# Covering an exposed strand edge: a minibinder for a phosphopantetheinyl transferase-like protein

The surface to be covered is a mixed one. On the target, strand residues Leu83, Tyr86, Ile91, Tyr92 and Ile93 offer greasy and aromatic side chains, and Leu64 adds another from a nearby helix. Around them lie the chain start, Met1 and Ile2, and a loop carrying Glu108, Phe109, Lys110 and Asn111. Asp79, Asn82 and Gln89 add charge and polarity.

The target is a phosphopantetheine--protein transferase-like protein from Christiangramia. Enzymes of this family typically attach a phosphopantetheine arm to carrier proteins.

Target sequence: MIIGNDIIDLEIALDKPRRHNDRFLSKVFSDNEIRQIHSHSHPELAIWKMWSMKEAAYKAHQRLFQLPVRLDPVTYECDLDNLSVYKNQNIYIIKSVQDENQIYSWLEFKNIEHIKLPYSTNYKSEFLKEFSIRTGHDLQNIQFRKNNLGIPELFLKNTGTSLPISITHHGRFAAICFPLINC

The binder is a 68-residue minibinder that meets this surface with its second and third helices.

Starting binder sequence: SKEAFEELEKAIEELKKSPDYEKGYFKVFDLFAKLHSKLSKEELRKGFKLFRSAIEEALAREEAEEKQ

Predicted structure:
Amino acid sequence: MIIGNDIIDLEIALDKPRRHNDRFLSKVFSDNEIRQIHSHSHPELAIWKMWSMKEAAYKAHQRLFQLPVRLDPVTYECDLDNLSVYKNQNIYIIKSVQDENQIYSWLEFKNIEHIKLPYSTNYKSEFLKEFSIRTGHDLQNIQFRKNNLGIPELFLKNTGTSLPISITHHGRFAAICFPLINC
Amino acid sequence: SKEAFEELEKAIEELKKSPDYEKGYFKVFDLFAKLHSKLSKEELRKGFKLFRSAIEEALAREEAEEKQ
């Protein structure tokens, strides 16, 4: 399965322009991506949209291949027109939505559900309540865990199974996506 | 190459009609990786657009069947 997401609070992201910060751009983006940013009608939005695409694809790639944490954003090559990310010959198809407050990007795949929440100290407990309602699992039987690679999972005590999940938060916003099978 | 792109196109068409979405999805996904060195940039861009369209078509079809 393919699972990964990233959320961007645009109030924070757009606070300081990044389109002329050559050190930042060269650290995160390839020459081809920088050309896409500079040719875009809204270069600052292009920067953060690509960032969210790279983060979503990284999470999906890490989970698919069971890889340790690695910070190598330049190796995740974005195409804004196609909403795609290329990593090591693998192609990741992104869906992205944007309004004035946020960008939310994720990997498009069957049976992946999304819960978006205000980010707060108890956003995970609020997620568990909503997950319990949607899936019918009792709240006391659902547990956040990390596997041996530090990848987050939901453990379902009744079935003894672990669900892969993707967690993201930035500024005011949080989101968790998870697979839903036979619901 | 033209031959590599045609192989990719066939797998993408199969995904649109596949009763097994995950198998069809990973057939296309794996073919992109296998054929990468044989595809031009233009062929890759066309392939990406076709793959996205096929994913969205396959998801829409299954959603309609579930509501029946």
């Amino acid at each position: 399965m393919i699972i990964g997401n990233d959320i961007i609070d645009l109030e924070i992201a757009l606070d300081k322009p990044r389109r002329h910060n050559d050190r930042f751009l060269s650290k995160v983006f390839s020459d081809n991506e920088i050309r896409q940013i500079h040719s875009h009608s809204h270069p600052e939005l292009a920067i953060w949209k690509m960032w969210s695409m790279k983060e979503a694809a990284y999470k999906a790639h890490q989970r698919l291949f069971q890889l340790p944490v690695r910070l190598d954003p330049v190796t995740y090559e974005c195409d804004l027109d196609n909403l795609s990310v290329y990593k090591n010959q693998n192609i990741y198809i992104i869906k992205s939505v944007q309004d004035e407050n946020q960008i939310y990007s994720w990997l498009e795949f069957k049976n992946i559900e999304h819960i978006k929440l205000p980010y707060s100290t108890n956003y995970k407990s609020e997620f568990l309540k909503e997950f319990s309602i949607r899936t019918g699992h009792d709240l006391q039987n659902i547990q956040f865990r990390k596997n041996n690679l530090g990848i987050p999972e939901l453990f379902l005590k009744n079935t003894g199974t672990s669900l892969p999940i993707s967690i993201t938060h930035h500024g005011r916003f949080a989101a968790i996506c998870f697979p839903l099978i036979n619901c | 190459s033209k031959e590599a792109f045609e192989e990719l196109e066939k797998a993408i068409e199969e995904l649109k009609k596949s009763p097994d979405y995950e198998k069809g999805y990973f057939k296309v996904f794996d073919l992109f990786a296998k054929l990468h060195s044989k595809l031009s940039k233009e062929e890759l861009r066309k392939g990406f657009k076709l793959f996205r369209s096929a994913i969205e078509e396959a998801l829409a079809r299954e959603e309609a069947e579930e509501k029946q």

In this starting design, helix 2 lays Tyr21, Tyr25, Phe26, Phe29 and Phe32 along the target, while helix 3 contributes Phe48, Phe51, Arg52 and Ile55. Arg45 pairs with the target's Asp79, and Glu62 with its Lys110.

Nothing here was measured: the structures, and the binding outcomes read from them, are all computed. Each mutant is compared with the template, the best design so far, and replaces it only if it is predicted to bind more tightly.

## 1. E22Q, Y25F, R45N and L59Y

What happens when two polar contacts and two packing residues change together?

Result: The mutant is predicted to bind much more weakly, so the template stays. In the template, the Glu22 side chain hydrogen-bonds to the backbone of the target's Met1, Tyr25 packs on Ile2 and Phe109, Arg45 forms a salt bridge with Asp79, and Leu59 rests on Glu108 and Lys110. The mutant has no dependable docked position, so its new contacts are unknown. One likely cost is at position 45, where neutral asparagine cannot replace arginine's charge pairing. The four edits cannot be separated.

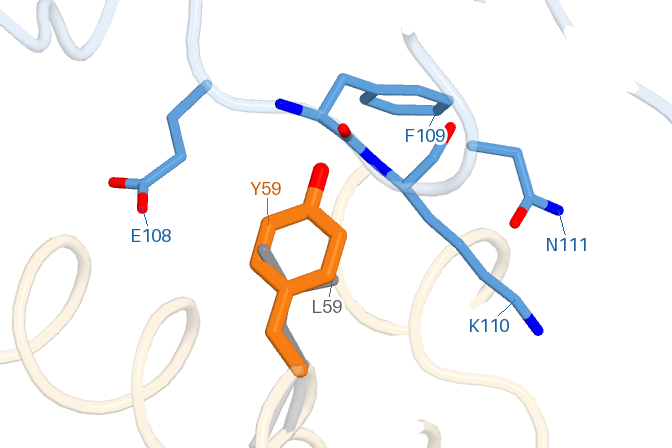
L59Y, laid onto the earlier design's pose, with the target's Glu108, Phe109, Lys110 and Asn111; old side chain gray, new one orange, target residues blue. The close-ups each come from a single predicted structure, whose polar contacts are dashed; a bond that most other predictions lack is treated as absent in the text.

## 2. F32Y and E56K

Can helix 2 take a hydroxyl at position 32 while helix 3 swaps a negative charge for a positive one?

Result: Binding is predicted to be weaker, and neither edit is kept. The template's Phe32 packs on the target's Ile91, and Glu56 sits near Glu108, a like charge. Lysine at 56 might have been expected to ease that repulsion, yet the prediction does not favor the pair. With no reliable placement for the mutant, the contacts do not explain why, or which edit is responsible.

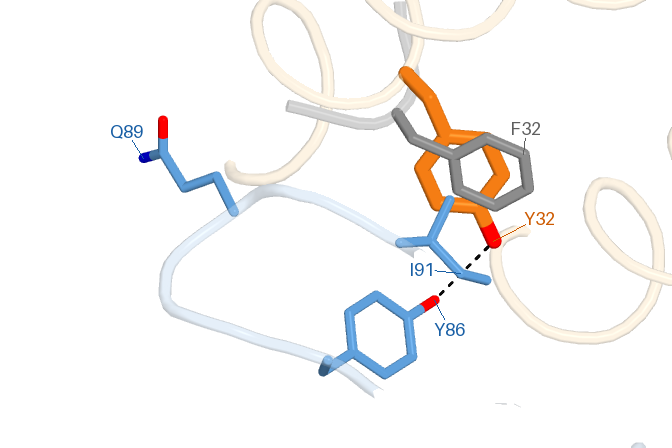
F32Y beside the target's Tyr86, Gln89 and Ile91.

## 3. F26E, F29K and R45E

How does the interface respond to two charged residues in place of phenylalanines, and a reversed charge at position 45?

Result: Much weaker binding is predicted, and the template is unchanged. Phe26 had packed on the target's Met1, Ile2, Leu64 and Phe109, and Phe29 on Leu64, Asn90 and Tyr92. Arg45 had paired with Asp79. No trustworthy arrangement emerges for the mutant. Charged side chains are probably a poor match for the greasy surroundings of positions 26 and 29, though R45E, which sets acid against acid, could also contribute.

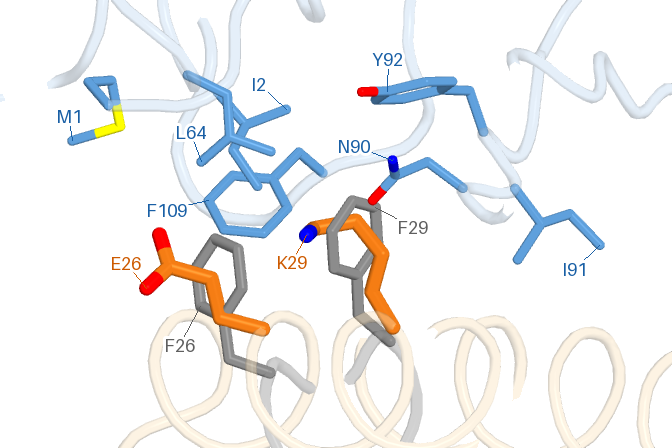
F29K and F26E with the target's Met1, Ile2, Leu64, Asn90, Ile91, Tyr92 and Phe109.

## 4. Y21F, L44R and K49R

What do the loss of one hydroxyl and the arrival of two arginines do?

Result: This mutant is predicted to bind more tightly and becomes the template, carrying all three edits forward. Phe21 keeps the packing of Tyr21 on the target's Phe109 and Lys110. Arg44 makes a slight contact with Tyr86, where Leu44 had no steady one. Arg49 only grazes Asn82, on which Lys49 had packed, and Ile55 loses its contact with Ile93. These modest changes do not account for the gain.

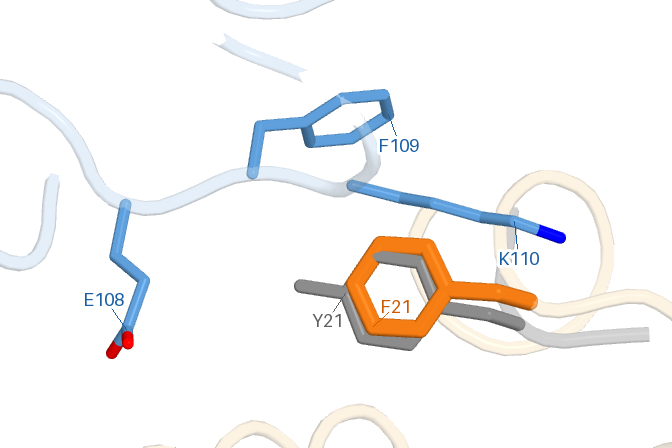
Y21F near the target's Glu108, Phe109 and Lys110.

## 5. F32K, H36N and I55V

Can the middle of the interface accept a charge, a smaller polar group and a shortened aliphatic side chain?

Result: The prediction is for much weaker binding, leaving the template in place. There, Phe32 packs on the target's Ile91, His36 on Gln89 and Ile55 on Glu108. The replacements have no settled position to compare. Lysine's charge is likely to sit badly against Ile91, but the other two edits may share the blame.

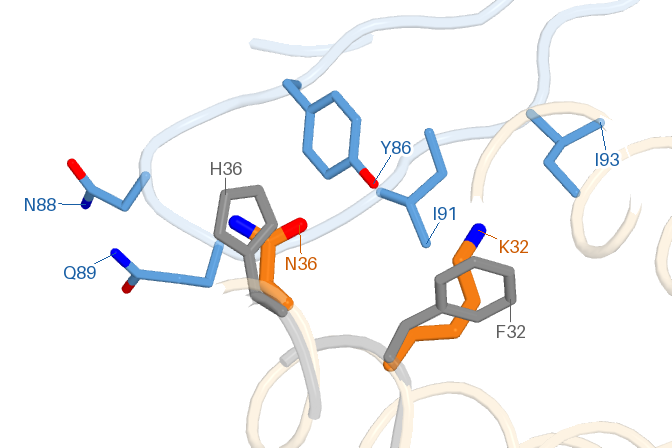
F32K and H36N, laid onto the earlier design's pose, with the target's Tyr86, Asn88, Gln89, Ile91 and Ile93.

## 6. F26G, R49Q and R52N

What if a phenylalanine is stripped to glycine and two arginines become neutral?

Result: Again the mutant is predicted to bind much more weakly; none of its edits is adopted. Phe26 covers the target's Met1, Ile2, Leu64 and Phe109. The Arg52 side chain hydrogen-bonds to the backbone of Asn82, Leu83 and Ile94 and packs on Ile93, whereas Arg49 makes only a light contact with Asn82. The mutant's own contacts cannot be read with confidence. Glycine has no side chain to fill Phe26's place, a plausible part of the loss.

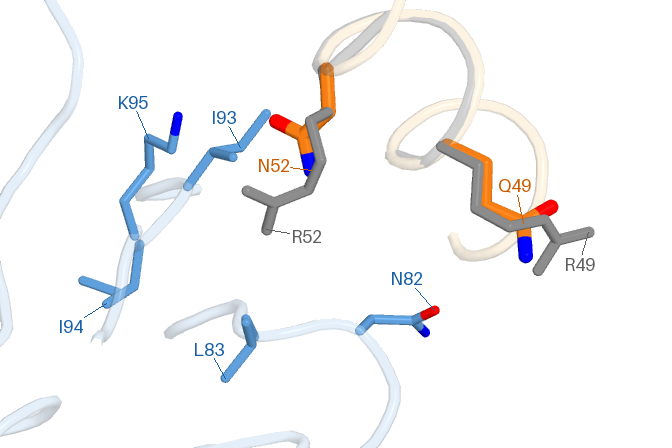
R52N and R49Q, laid onto the earlier design's pose, with the target's Asn82, Leu83, Ile93, Ile94 and Lys95.

## 7. H36F and L59I

Does an aromatic ring without histidine's polar nitrogens suit position 36, alongside a reshaped aliphatic residue at 59?

Result: Tighter binding is predicted, and both edits enter the template. His36 had packed only on the target's Gln89; Phe36 packs on Tyr86, Gln89 and Ile91. Ile59 keeps Lys110 but gives up Glu108. Elsewhere, Phe48 reaches Leu83, Arg52 gains a salt bridge with Glu108, and Glu56 packs on that same residue. The broader hydrophobic contact of Phe36 probably helps, although L59I is not tested apart from it.

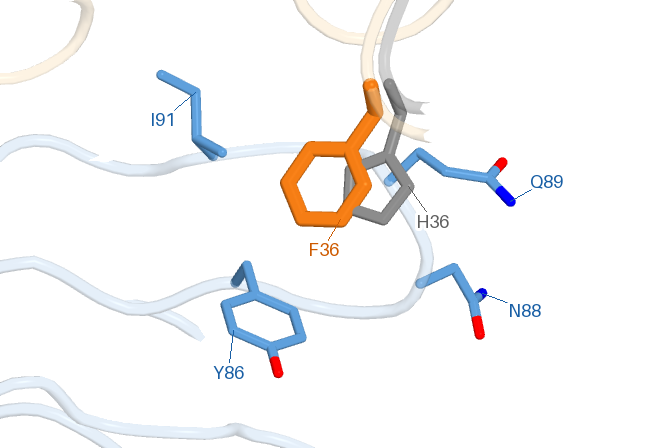
H36F with the target's Tyr86, Asn88, Gln89 and Ile91.

## 8. F51H, I55P and E56D

How much change can three nearby positions on helix 3 absorb?

Result: Binding is predicted to weaken greatly, and the template stands. Its Phe51 packs on the target's Ile93, Ile55 on Glu108, and Glu56 also on Glu108 despite the like charge. The mutant yields no dependable interface. Proline fits poorly within a helix, so I55P may disturb the binder itself, but F51H and E56D changed at the same time.

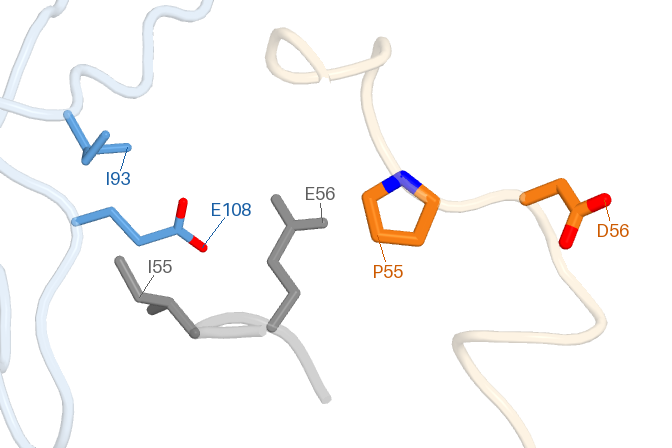
I55P and E56D, laid onto the earlier design's pose, near the target's Ile93 and Glu108.

## 9. F36T and I59Y

Can position 36 make do with a small polar side chain while 59 takes a large aromatic one?

Result: Far weaker binding is the prediction, so Phe36 and Ile59 remain in the template. Phe36 packs on the target's Tyr86, Gln89 and Ile91; Ile59 packs on Lys110. What the replacements touch is uncertain. Threonine is smaller and lacks an aromatic ring, so it probably cannot supply the same cover, though the share due to I59Y is unknown.

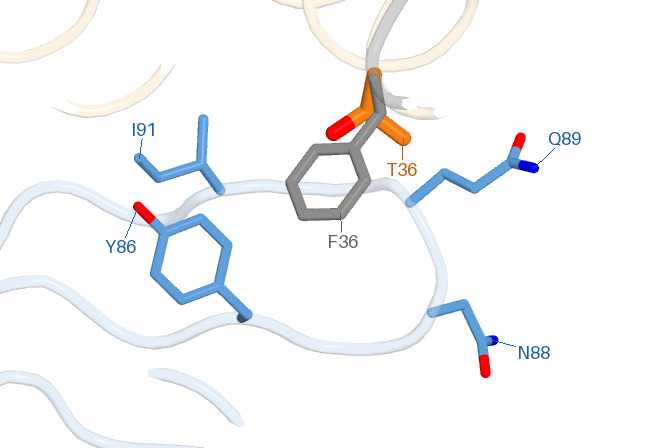
F36T with the target's Tyr86, Asn88, Gln89 and Ile91.

## 10. Y25D and F51Y

What follows from an acid at position 25 and an added hydroxyl at position 51?

Result: The mutant is predicted to bind much more weakly, and the template does not change. Tyr25 packs on the target's Ile2 and Phe109, while Phe51 packs on Ile93. Neither new residue can be placed reliably. A negative charge is a likely mismatch for Ile2 and Phe109, but F51Y is not ruled out as a cause.

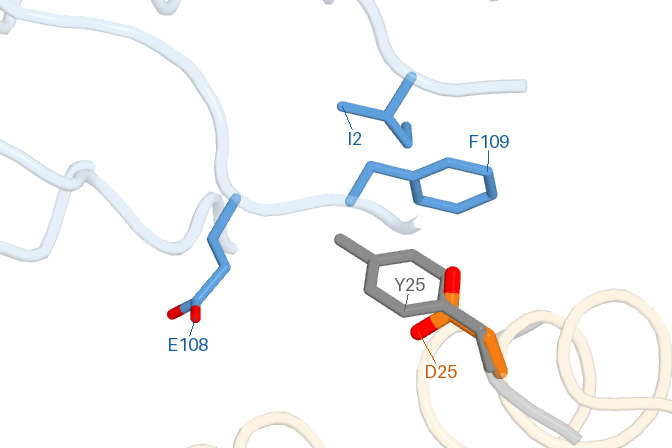
Y25D, laid onto the earlier design's pose, with the target's Ile2, Glu108 and Phe109.

## 11. F21D, Y25Q, A33H and F48Y

Will more polar side chains serve at four contact positions?

Result: Much weaker binding is predicted, and all four edits are dropped. In the template, Phe21 packs on the target's Phe109 and Lys110, Tyr25 on Ile2 and Phe109, and Ala33 on Gln89. Phe48 has the widest reach, touching Asn82, Leu83, Ser84, Ile91 and Ile93. No firm docked arrangement replaces these contacts. The lost hydrophobic character at position 21 may matter, but the mutant cannot single it out.

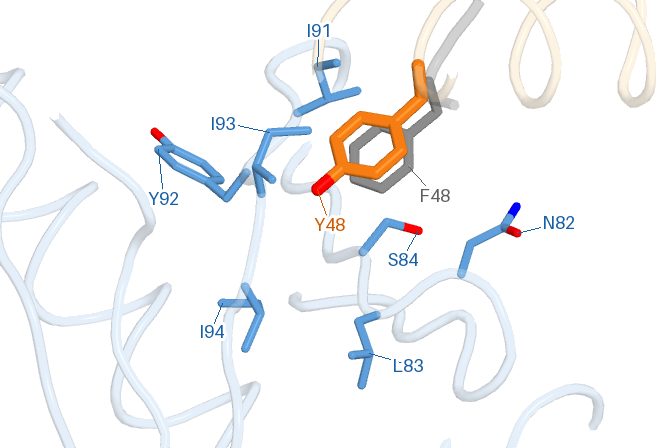
F48Y, laid onto the earlier design's pose, with the target's Asn82, Leu83, Ser84, Ile91, Tyr92, Ile93 and Ile94.

## 12. F26M, F32Y, F48A and E62N

What if two phenylalanines are replaced by smaller or more flexible residues, a third gains a hydroxyl, and an acid becomes an amide?

Result: The prediction is for much tighter binding, and the mutant becomes the template with all four edits. Met26 keeps the target's Ile2 and Leu64 but loses Met1 and Phe109. Tyr32 still packs on Ile91 and adds packing and a hydrogen bond to Tyr86. Ala48 retains only Ile91. Asn62 exchanges a salt bridge with Lys110 for a hydrogen bond to Asn111, still packing on Lys110. Arg45 gains a hydrogen bond from its own backbone to Asn82, on which Arg49 now packs. Tyrosine's ability to combine packing with a polar contact may help here, but the gain belongs to the set.

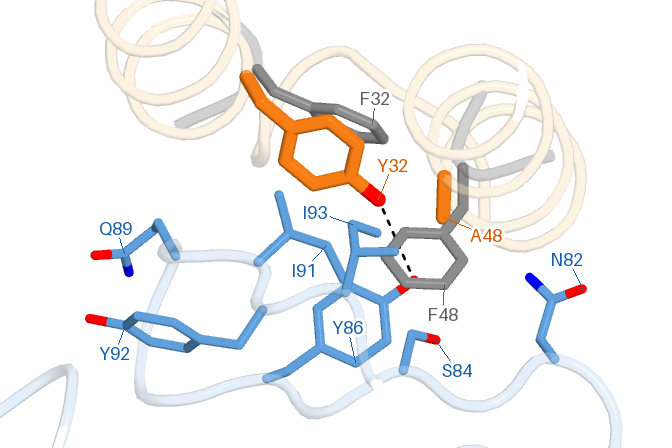
F48A and F32Y with the target's Asn82, Ser84, Tyr86, Gln89, Ile91, Tyr92 and Ile93.

## 13. Y25K and A58L

Can position 25 carry a positive charge while position 58 becomes bulkier?

Result: Predicted binding is much weaker, and the template is retained. Tyr25 packs on the target's Ile2 and Phe109; Ala58 has only a fleeting contact with Lys110. The mutant's contacts are unresolved. Lysine's charge probably suits Ile2 and Phe109 less well than tyrosine's ring, while the effect of the larger Leu58 remains open.

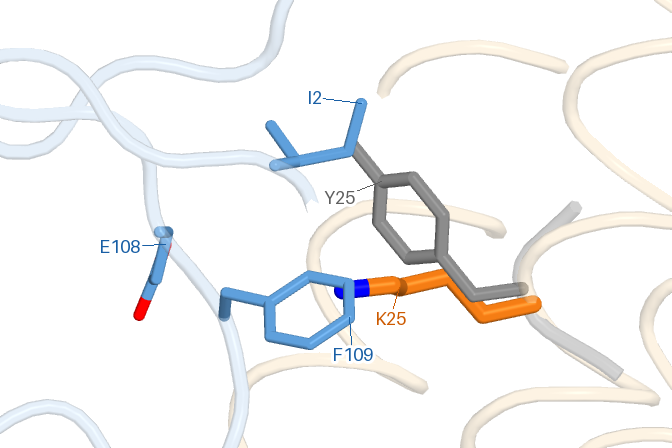
Y25K, laid onto the earlier design's pose, with the target's Ile2, Glu108 and Phe109.

## 14. E22R and A33K

What does placing two positive charges on helix 2 change?

Result: Binding is predicted to be about as tight as before, so the template keeps Glu22 and Ala33. Arg22 still packs on the target's Phe109 but loses the side-chain hydrogen bond to the backbone of Met1. Lys33 packs on Gln89, as Ala33 did, and Met26 loses contact with Ile2. The contacts alone do not show what offsets these losses.

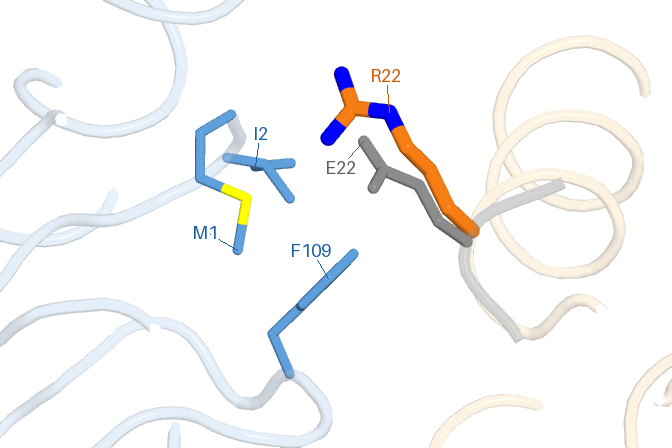
E22R with the target's Met1, Ile2 and Phe109.

## 15. M26S, Y32E, A33E and I59E

How does the interface fare with one small polar residue and three acids?

Result: Much weaker binding is predicted; the template is untouched. Met26 packs on the target's Ile2 and Leu64, Tyr32 packs on Tyr86 and Ile91 and hydrogen-bonds to Tyr86, Ala33 meets Gln89, and Ile59 covers Phe109 and Lys110. The mutant offers no secure set of contacts in return. Serine is probably too small and polar to replace Met26, but three other edits accompany it.

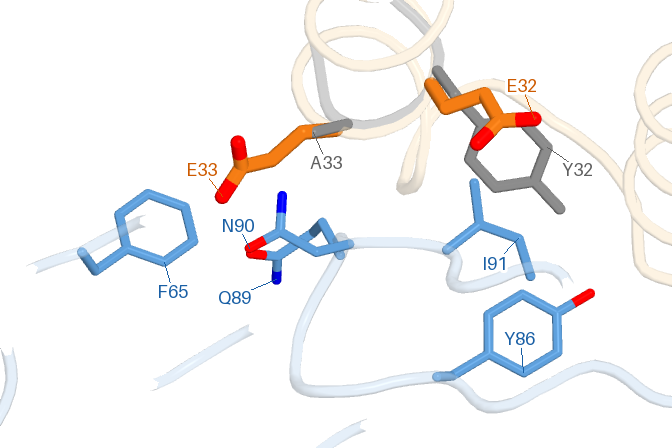
Y32E and A33E, laid onto the earlier design's pose, with the target's Phe65, Tyr86, Gln89, Asn90 and Ile91.

## 16. R44W and R52S

Can helix 3 give up two arginines, one for a large aromatic residue and one for a small polar one?

Result: The mutant is predicted to bind much more weakly, and both arginines stay. Arg44 makes only slight contact with the target's Tyr86. Arg52 does far more: its side chain hydrogen-bonds to the backbone of Asn82, Leu83 and Ile94, packs on Ile93 and forms a salt bridge with Glu108. The new contacts are indeterminate, but short, uncharged serine cannot form that salt bridge, a likely contributor to the loss.

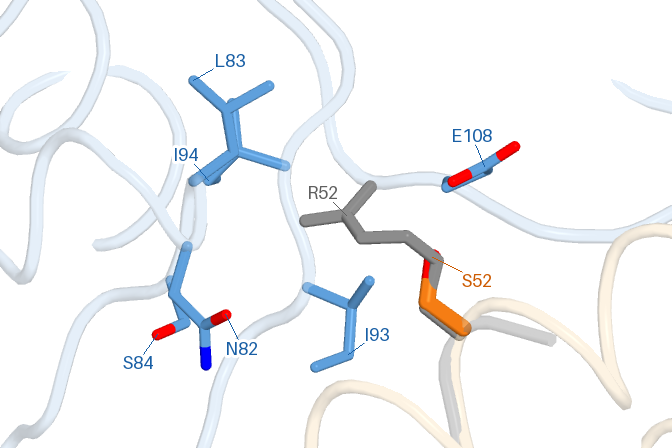
R52S, laid onto the earlier design's pose, with the target's Asn82, Leu83, Ser84, Ile93, Ile94 and Glu108.

## 17. F29D, Y32R, E56A and I59D

What happens when charges replace three packing residues and Glu56 loses its own?

Result: A large weakening is predicted, and no edit is carried forward. Phe29 packs on the target's Leu64, Asn90 and Tyr92; Tyr32 packs on Tyr86 and Ile91 and hydrogen-bonds to Tyr86. Glu56 packs on Glu108, and Ile59 on Phe109 and Lys110. Their replacements have no convincing placement. Aspartate at 29 probably brings an unwelcome charge to a largely hydrophobic spot, but the combined loss cannot be divided.

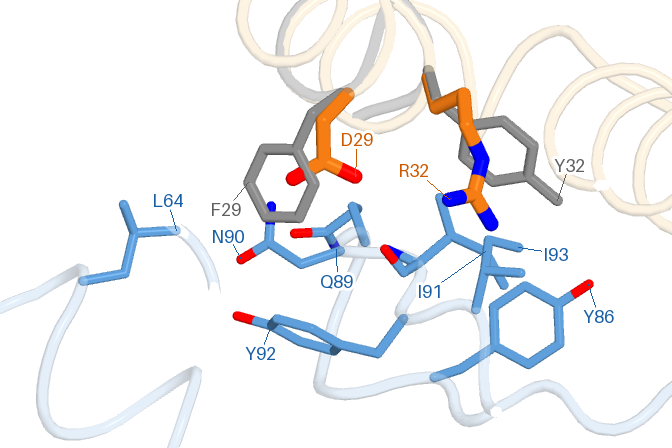
F29D and Y32R, laid onto the earlier design's pose, with the target's Leu64, Tyr86, Gln89, Asn90, Ile91, Tyr92 and Ile93.

## 18. Y25E and R45H

Can new polar contacts make up for changing Tyr25 and Arg45?

Result: The prediction is for much weaker binding, so the template remains. Here the new contacts are visible. Glu25 keeps the target's Phe109 and its side chain hydrogen-bonds to the backbone of Lys110, but Ile2 is lost. His45 makes only faint contact with Asp79, Asn82 and Tyr86, in place of Arg45's salt bridge with Asp79 and backbone hydrogen bond to Asn82. Phe29 gains Ile2 and Arg52 gains Leu83, yet Phe21 loses Phe109, and Glu22 loses both Phe109 and its hydrogen bond to Met1. The weakened charge pairing at 45 is a plausible cause, alongside Y25E.

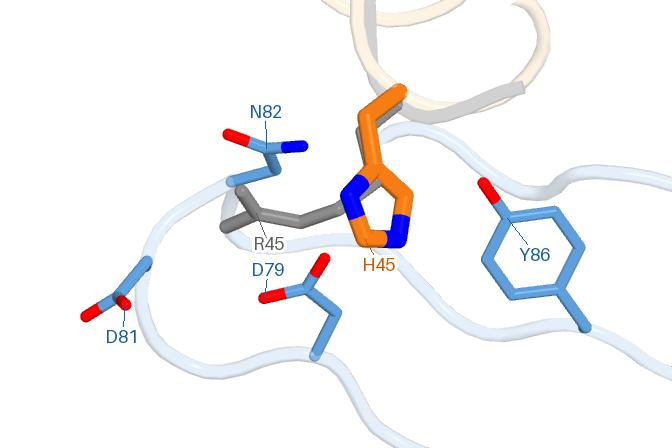
R45H with the target's Asp79, Asp81, Asn82 and Tyr86.

## The best design

The template set by the twelfth mutant is the overall best, predicted to bind much more tightly than the starting design. It carries Y21F, F26M, F32Y, H36F, L44R, F48A, K49R, L59I and E62N.

Final binder sequence: SKEAFEELEKAIEELKKSPDFEKGYMKVFDLYAKLFSKLSKEERRKGARLFRSAIEEAIARNEAEEKQ

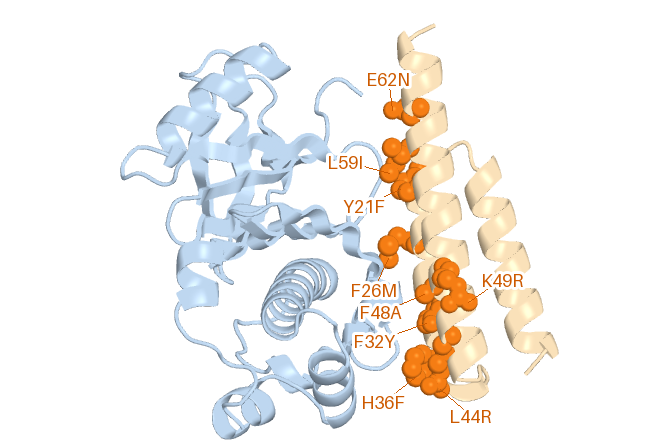
The whole final complex, target pale blue and binder pale orange, with side chains that differ from the start shown as orange spheres.

## What this target wants from a binder

The predictions favor a hydrophobic helix 2 with selected polar contacts. Phe21 and Tyr25 cover the target's Phe109, and Tyr25 also reaches Ile2; every change tried at 25 accompanied a large loss, though never alone. At 26, methionine belongs to the best set, while glutamate, glycine and serine appear only in weaker ones. Phe29 suits Leu64 and Tyr92, and neither charged replacement fared well. Position 36 favors phenylalanine over asparagine or threonine against Tyr86 and Gln89.

Position 32 depends on its companions. Tyrosine accompanies a loss in one mutant and a large gain in another, whereas lysine, glutamate and arginine appear only in losing sets. Position 48 also resists a simple rule that bigger is better: alanine is part of the best design, and tyrosine is not favored.

On helix 3, the predictions favor arginine at 45, near Asp79, and at 52, where it meets exposed backbone and Glu108. Phe51 and Ile55 supply packing around Ile93, and none of their tested replacements improved the prediction. Isoleucine is favored at 59, beside Phe109 and Lys110; tyrosine and acids there came only with losses. Asn62 can replace a charged contact with a hydrogen bond to Asn111.

Avoid charges against the hydrophobic patches, proline within helix 3, and the loss of Arg45 or Arg52. The edges look more forgiving: arginine at 22 and lysine at 33 together left predicted binding about unchanged. Glu56 is a caution against reading charge alone, since it sits near Glu108, yet no set that replaced it was favored. Because most edits were tested in groups, these are preferences to test singly, not settled rules.